How can a binder grip a largely helical surface where charged side chains lie among aromatic and aliphatic ones? Covering nonpolar groups pays, but taking water from a charge is costly unless a partner replaces it. Here a nanobody faces such a site on L-2-amino-thiazoline-4-carboxylic acid hydrolase from Methanobacteriales.

Target sequence: MKGYSQKDKIKLLTEFHSFNKGIEKVMAEKFGEKFARNAARNIKKEFKSLLQDMPYIGGDENPLTVTLTSTTRDLAVYLVLKRMGKDVAEIGKICYEYADKSLKDNSDKIMPMDNPQAINYLKYLAGESKKRKYPEDYVYDFIEGEDFDFGLDFTECAICKFFHQNGADEFVPYMCATDIPESKYGNLGLHRTGTLAEGYSKCDFRYKKGRKTKIASTVIKN

Starting nanobody: QVQLVESGGGSVQPGESLRLSCQASGRHFRAFMFAWYRQAPGKQRELVARIFRNVPLEYGDSAWGRFTISRDNTRNTVYLQMTSLNVEDTAVYYCNGLERENRGIFIYEEYWGRGTQVTVSS

A model of the two together, with the target as the first chain:
Amino acid sequence: MKGYSQKDKIKLLTEFHSFNKGIEKVMAEKFGEKFARNAARNIKKEFKSLLQDMPYIGGDENPLTVTLTSTTRDLAVYLVLKRMGKDVAEIGKICYEYADKSLKDNSDKIMPMDNPQAINYLKYLAGESKKRKYPEDYVYDFIEGEDFDFGLDFTECAICKFFHQNGADEFVPYMCATDIPESKYGNLGLHRTGTLAEGYSKCDFRYKKGRKTKIASTVIKN
Amino acid sequence: QVQLVESGGGSVQPGESLRLSCQASGRHFRAFMFAWYRQAPGKQRELVARIFRNVPLEYGDSAWGRFTISRDNTRNTVYLQMTSLNVEDTAVYYCNGLERENRGIFIYEEYWGRGTQVTVSS
Repeated sequence: MKGYSQKDKIKLLTEFHSFNKGIEKVMAEKFGEKFARNAARNIKKEFKSLLQDMPYIGGDENPLTVTLTSTTRDLAVYLVLKRMGKDVAEIGKICYEYADKSLKDNSDKIMPMDNPQAINYLKYLAGESKKRKYPEDYVYDFIEGEDFDFGLDFTECAICKFFHQNGADEFVPYMCATDIPESKYGNLGLHRTGTLAEGYSKCDFRYKKGRKTKIASTVIKN
Repeated sequence: QVQLVESGGGSVQPGESLRLSCQASGRHFRAFMFAWYRQAPGKQRELVARIFRNVPLEYGDSAWGRFTISRDNTRNTVYLQMTSLNVEDTAVYYCNGLERENRGIFIYEEYWGRGTQVTVSS
């Protein structure tokens, strides 16, 4: 586990335990408690295995590391439930529902889109991503223009790359769909017409305070 | 719970210097973005300086050329070196920090210190 400290690994496992309890509850409601307990046990083993190969993209130096590490937990769910005979739509909706509830419950932590710290953070990170210090990292541009407050164009995605390595390309669109509840509960007014996961040349994020969220998704109706 | 604690404020005469410090207390705090803001009586809070890790990103108009933001990662402390102070620099100075919390592009914890008073008077 290249670049991650032992302290980092402990933190990731601690956060995973909370996630896994929440996912177990959703699975128990859908498939029964015996199935859910068995699945949750295997998801823990799978997550520990995924941590061995999860790429280092800068850790604390790159806050988008949290986006990769958080979706790696969902990847563990996908790999286990897929082996247990569930299809991607069932698995994706379980993970989406959990993410939706989590974002709703944490909506007070969604920073206002006009917060100067958030904007300057995104501008700086976009510039750093273009240096490609870590080959498995995100690459994106900060976008200015008319008819929106600001945007981001992602041309490479760490989630897409890591999920591809694990045979989970079909599952990535469900992770991309979690941008829907973030925008809705944060009043971010996100419009996005395509994603890398769905075959487009970029993910085109356009934000505008006060407008209705409008995201093209092939897997989640919004 | 994380608290940002400012220090180094005080009373000085015009032309003198001060160095403000901001240090996190409590659990491990891994803020990636820090800023200094200030608020004079009856005025809106304004940006003084912003730093990402060890890279100064921005200085407010009032700070340009006189103030320097820096960070010492070994002490987990952010500094504001202020020189050539004048009466208009009298304000409460606040430390601000961001820490990433979750998968959302906009999910952060934002932390503010309680402020430290800087008074410049002859």

All structures and binding effects here are predicted by computer, not measured at the bench. Numbering runs sequentially along each chain and follows no antibody scheme. Residues belong to the nanobody unless marked as the target's. Each mutant is compared with the parent sequence, the best design up to that point.

## Mutant 1

Problem: What do R53G in CDR2 and Y108F in CDR3 do together?

Solution: The modelled interface improves, and this becomes the parent sequence. G53 gives up a salt bridge to target E61, while F108 keeps tyrosine's contacts with target K109, M111 and Y121. New packing elsewhere, against target K11, A99 and N106, may contribute, but neither change can be credited alone.

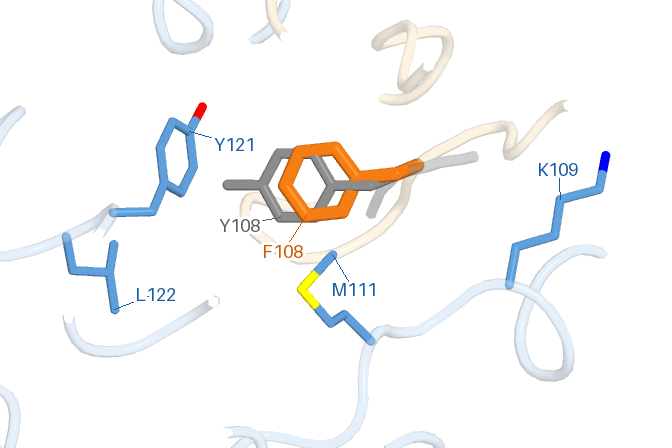
Y108F beside target K109, M111 and Y121, with the old side chain gray, the new one orange and target residues blue. Each close-up shows one of several predicted models, with close polar atoms joined by dashes; the description keeps to bonds found in a majority of the models.

## Mutant 2

Problem: R103K keeps a positive charge in CDR3. How does it fare?

Solution: It underperforms in silico. Lysine retains the salt bridge to target D74 but trades packing against target A99 and T178 for target S70. It also lies near target R73, which may repel it.

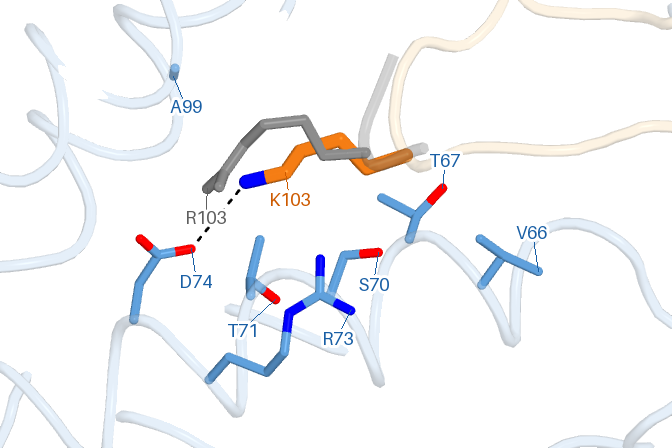
R103K among target T67, S70, R73, D74 and A99.

## Mutant 3

Problem: What happens when E58I removes an acid from CDR2?

Solution: The calculation disfavors it. Glutamate hydrogen-bonds to target N120, whereas isoleucine finds no lasting partner, so the lost bond apparently goes uncompensated.

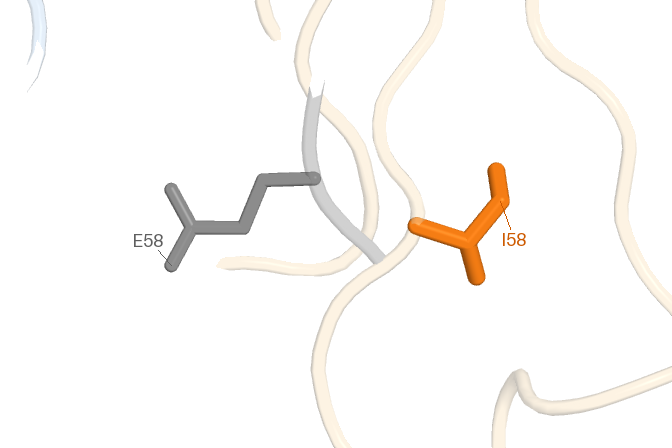
E58I, with the old binder laid onto the new pose.

## Mutant 4

Problem: How does CDR3 respond to N102Y with F106H?

Solution: The modelled interface deteriorates sharply, and the nanobody cannot be placed reliably. In the parent sequence, N102 hydrogen-bonds to target S102, and F106 nestles among target M113, L122, F150, L188 and Y207. Polar histidine probably suits that greasy pocket poorly, though N102Y may share the blame.

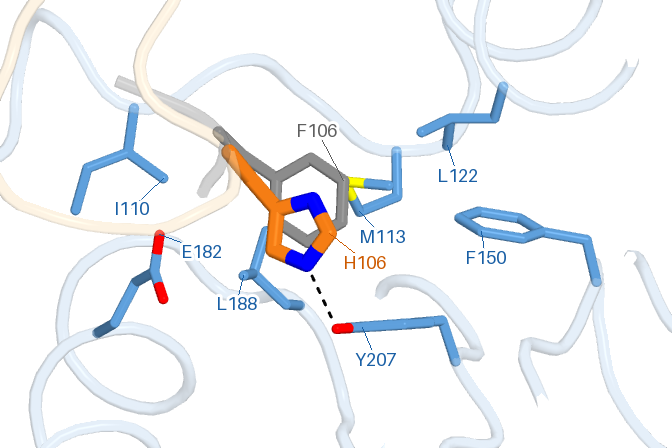
F106H with target M113, L122, F150, L188 and Y207.

## Mutant 5

Problem: What follows from F52Y in CDR2 plus G104I in CDR3?

Solution: This pair comes out far behind in the prediction, with no trustworthy binding geometry. Beforehand, F52 lies against target E61, P63, Y121, Y124 and L125, and G104 grazes target L103 and E182. Either the added hydroxyl or a branched side chain replacing glycine could disturb the fit.

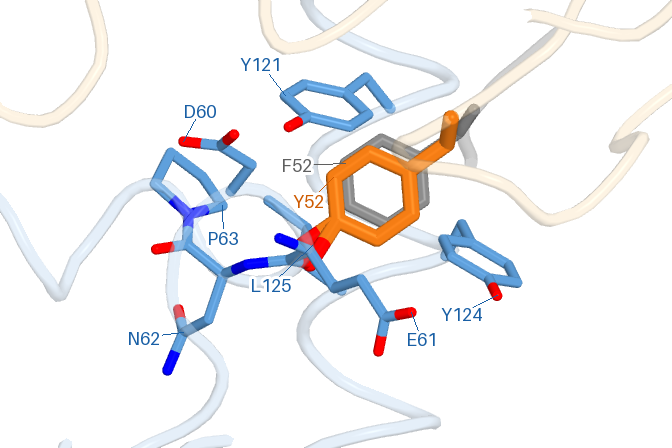
F52Y near target E61, P63, Y121, Y124 and L125.

## Mutant 6

Problem: What if F52Y instead accompanies H28Y in CDR1 and E101L in CDR3?

Solution: The combination is predicted to be harmless, but is not kept. Y28 loses histidine's contact with target K7, and Y52 retains only target Y121 and Y124. L101 reaches target N106 and K109, perhaps offsetting those losses. Since Y52 is tolerated here, G104I is the likelier culprit in mutant 5.

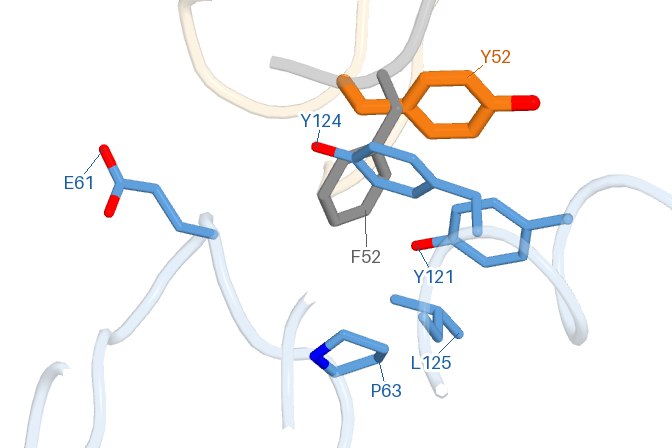
F52Y beside target P63, Y121 and Y124.

## Mutant 7

Problem: L57N in CDR2 and G104S in CDR3 add polar groups. What results?

Solution: The mutant is disfavored by the calculation. S104 gains a hydrogen bond to target E182, but N57 loses leucine's packing against target Y124, and several CDR1 contacts disappear. An extra hydrogen bond need not mean a net gain.

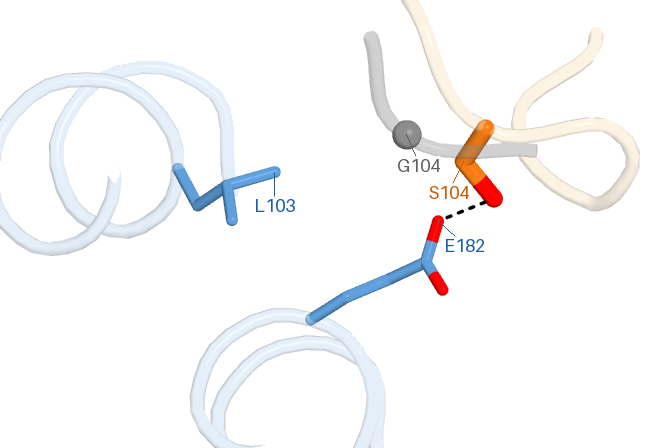
G104S with target L103 and E182.

## Mutant 8

Problem: V55T swaps a CDR2 methyl for a hydroxyl. What is the effect?

Solution: The prediction hardly moves, and the parent sequence stays. Valine rests against target Y124, while threonine only brushes it, suggesting that this contact tolerates loosening.

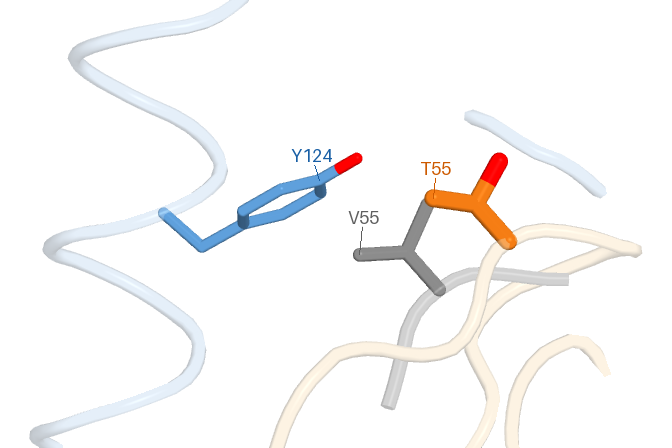
V55T next to target Y124.

## Mutant 9

Problem: How do R30Q in CDR1 and I105W in CDR3 perform?

Solution: Together they are predicted to be harmful. Q30 still touches target D60 but loses arginine's salt bridges to target D8 and D60. W105 merely keeps the backbone hydrogen bond to target E182. Lost charge pairing is a plausible cause, although tryptophan's bulk may also matter.

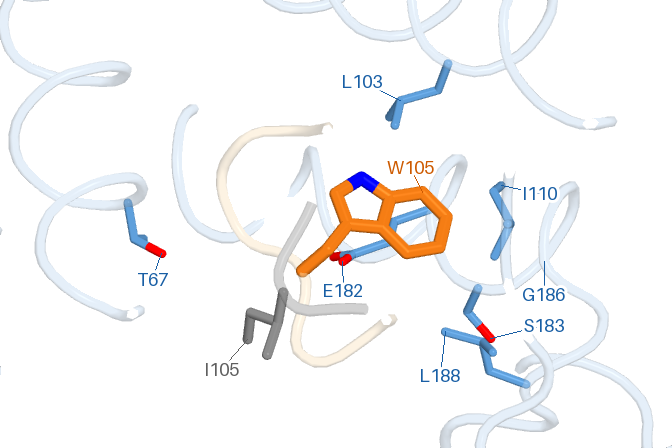
I105W among target T67, L103, I110, E182 and L188.

## Mutant 10

Problem: What comes of R50S in CDR2 with R103N and F106W in CDR3?

Solution: The trio underperforms in silico. S50 loses the hydrogen bond to target Q117, and N103 exchanges the salt bridge with target D74 for a hydrogen bond to target R73. W106 stays in the pocket, hydrogen-bonding to target Y207 but losing target F150. The individual effects cannot be separated.

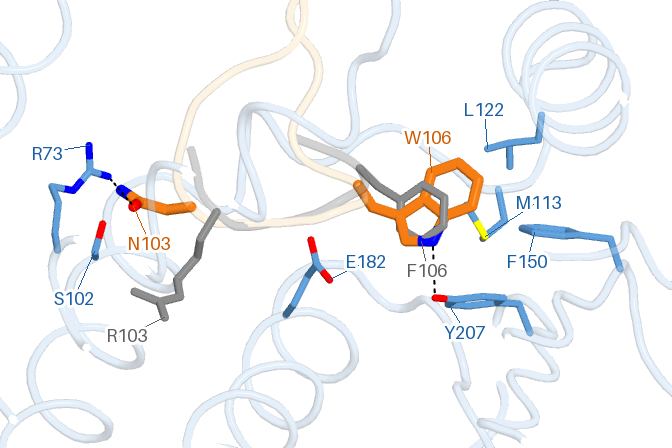
F106W and R103N with target R73, M113, F150 and Y207.

## Mutant 11

Problem: What does E101I in CDR3 do alone?

Solution: It comes out ahead in the prediction and joins the parent sequence. Glutamate only skims target V66, whereas isoleucine settles against target K109, as I107 now does too. Lysine's long hydrocarbon stem can serve as a nonpolar surface, which may explain the gain.

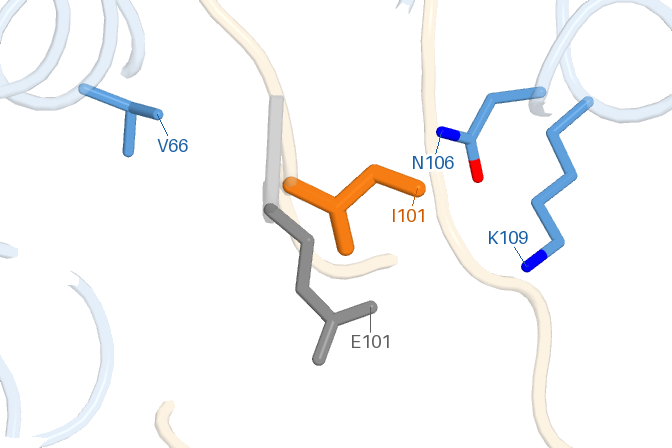
E101I near target V66, N106 and K109.

## Mutant 12

Problem: L98R puts a charge near the start of CDR3. What happens?

Solution: The calculation strongly favors it, and it is carried forward. Both leucine and arginine make only glancing contact with target M111. CDR1 contacts shift, with H28 and A31 engaging target D60 while F32 leaves target P63 and Y121. These contacts do not readily explain so large a gain.

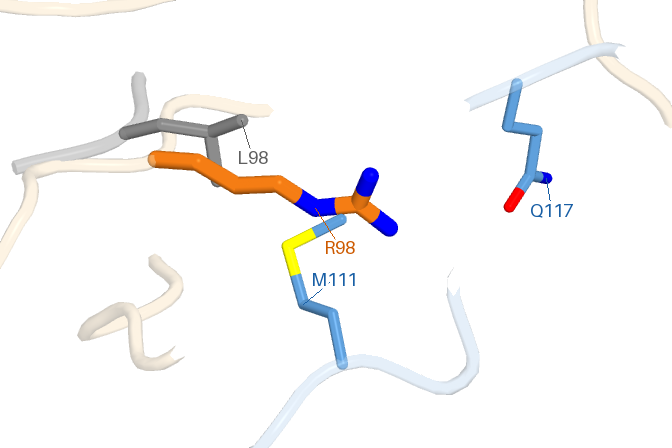
L98R beside target M111 and Q117.

## Mutant 13

Problem: How does V55T behave in this parent sequence?

Solution: It is neutral in silico and is not adopted. This time threonine keeps valine's packing against target Y124, consistent with their similar shapes.

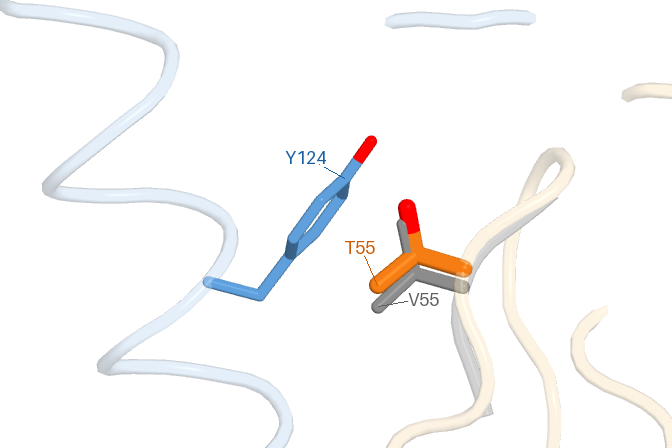
V55T alongside target Y124.

## Mutant 14

Problem: What results from pairing N102G with R103K?

Solution: The pair draws level in the prediction, so the parent sequence stands. G102 replaces the hydrogen bond to target S102 with a backbone one to target S70. K103 holds target D74 and, unlike in mutant 2, target T178. Glycine or the intervening changes may help accommodate lysine.

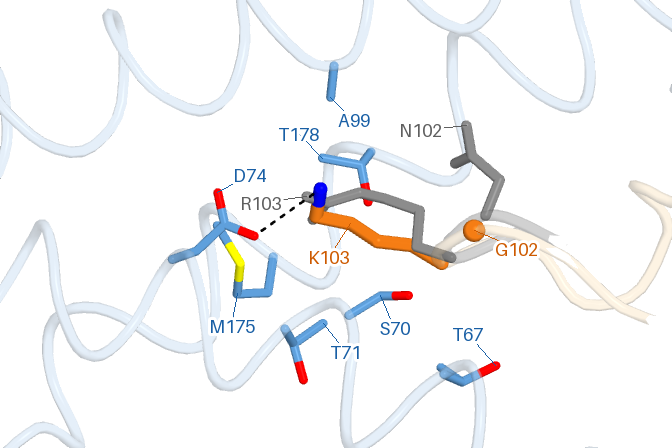
R103K and N102G with target T67, S70, T71, D74 and T178.

## Mutant 15

Problem: What is the combined effect of E58Y, N102G and I105L?

Solution: This mutant outperforms the parent sequence in silico and replaces it. Y58 gives up the hydrogen bond to target N120 but, unlike isoleucine earlier, finds packing against target P116 and Q117. G102 loses its bond to target S102, and L105 keeps the backbone bond to target E182. Tyrosine's contacts are a plausible but unisolated cause.

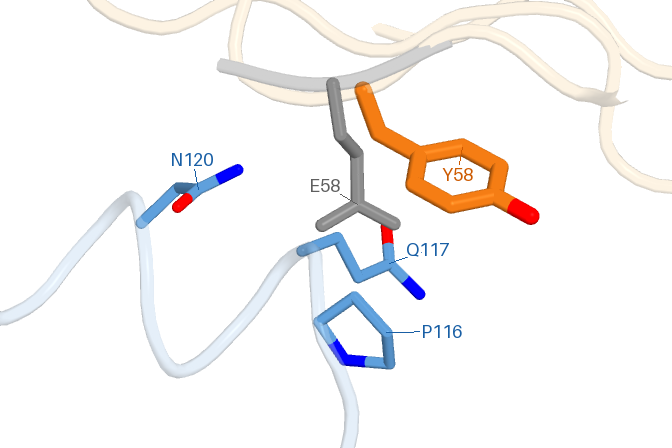
E58Y near target P116, Q117 and N120.

## Mutant 16

Problem: How do L57T in CDR2 and R100Q in CDR3 fare?

Solution: The modelled interface deteriorates greatly. T57 loses leucine's backbone hydrogen bond to target N120 and its packing against target N120 and Y121, while H28 parts from target D60. Q100 preserves arginine's contacts with target P63, V66 and T67. This points toward L57T, though the lost charge at position 100 could contribute.

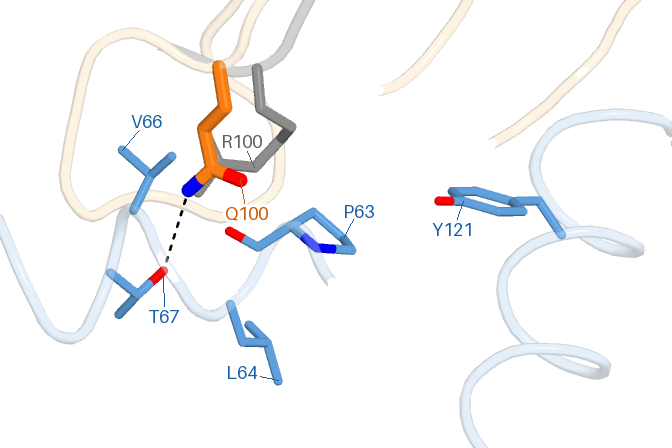
R100Q among target P63, V66 and T67.

## What this target wants

Mutant 15 is the best design overall and comes out far ahead of the start in the prediction, with a confidently modelled interface. It carries R53G, E58Y, L98R, E101I, N102G, I105L and Y108F.

Final sequence: QVQLVESGGGSVQPGESLRLSCQASGRHFRAFMFAWYRQAPGKQRELVARIFGNVPLYYGDSAWGRFTISRDNTRNTVYLQMTSLNVEDTAVYYCNGRERIGRGLFIFEEYWGRGTQVTVSS

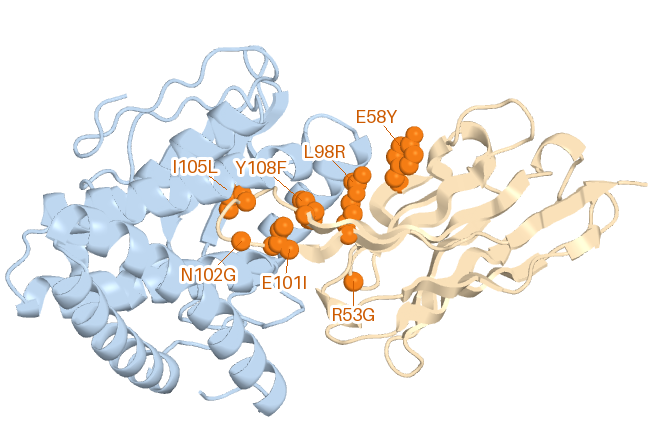
The final complex, with the target pale blue, the binder pale orange and side chains that differ from the start as orange spheres.

CDR3 carries much of the modelled interface. The predictions favor phenylalanine at 106 in the nonpolar pocket, with backbone hydrogen bonds from positions 105, 106 and 108 to target E182, M111 and K109. They also favor a positive side chain at 103 facing target D74, most dependably arginine. Arginine at 98 and isoleucine at 101 are the only gains shown by single changes.

In CDR2, the favored design sets nonpolar F52 and L57 against target Y121, aromatic Y58 against target P116, and hydrogen-bonding R50 against target Q117. Position 55 accepts valine or threonine. In CDR1, R30 pairs with an acidic target residue.

The predictions argue against isoleucine at 58. Less conclusively, because these changes come in combinations, they favor keeping R30, R50 and R100 and avoiding polar residues at 57, anything larger than glycine at 104, tryptophan at 105, and histidine or tryptophan at 106.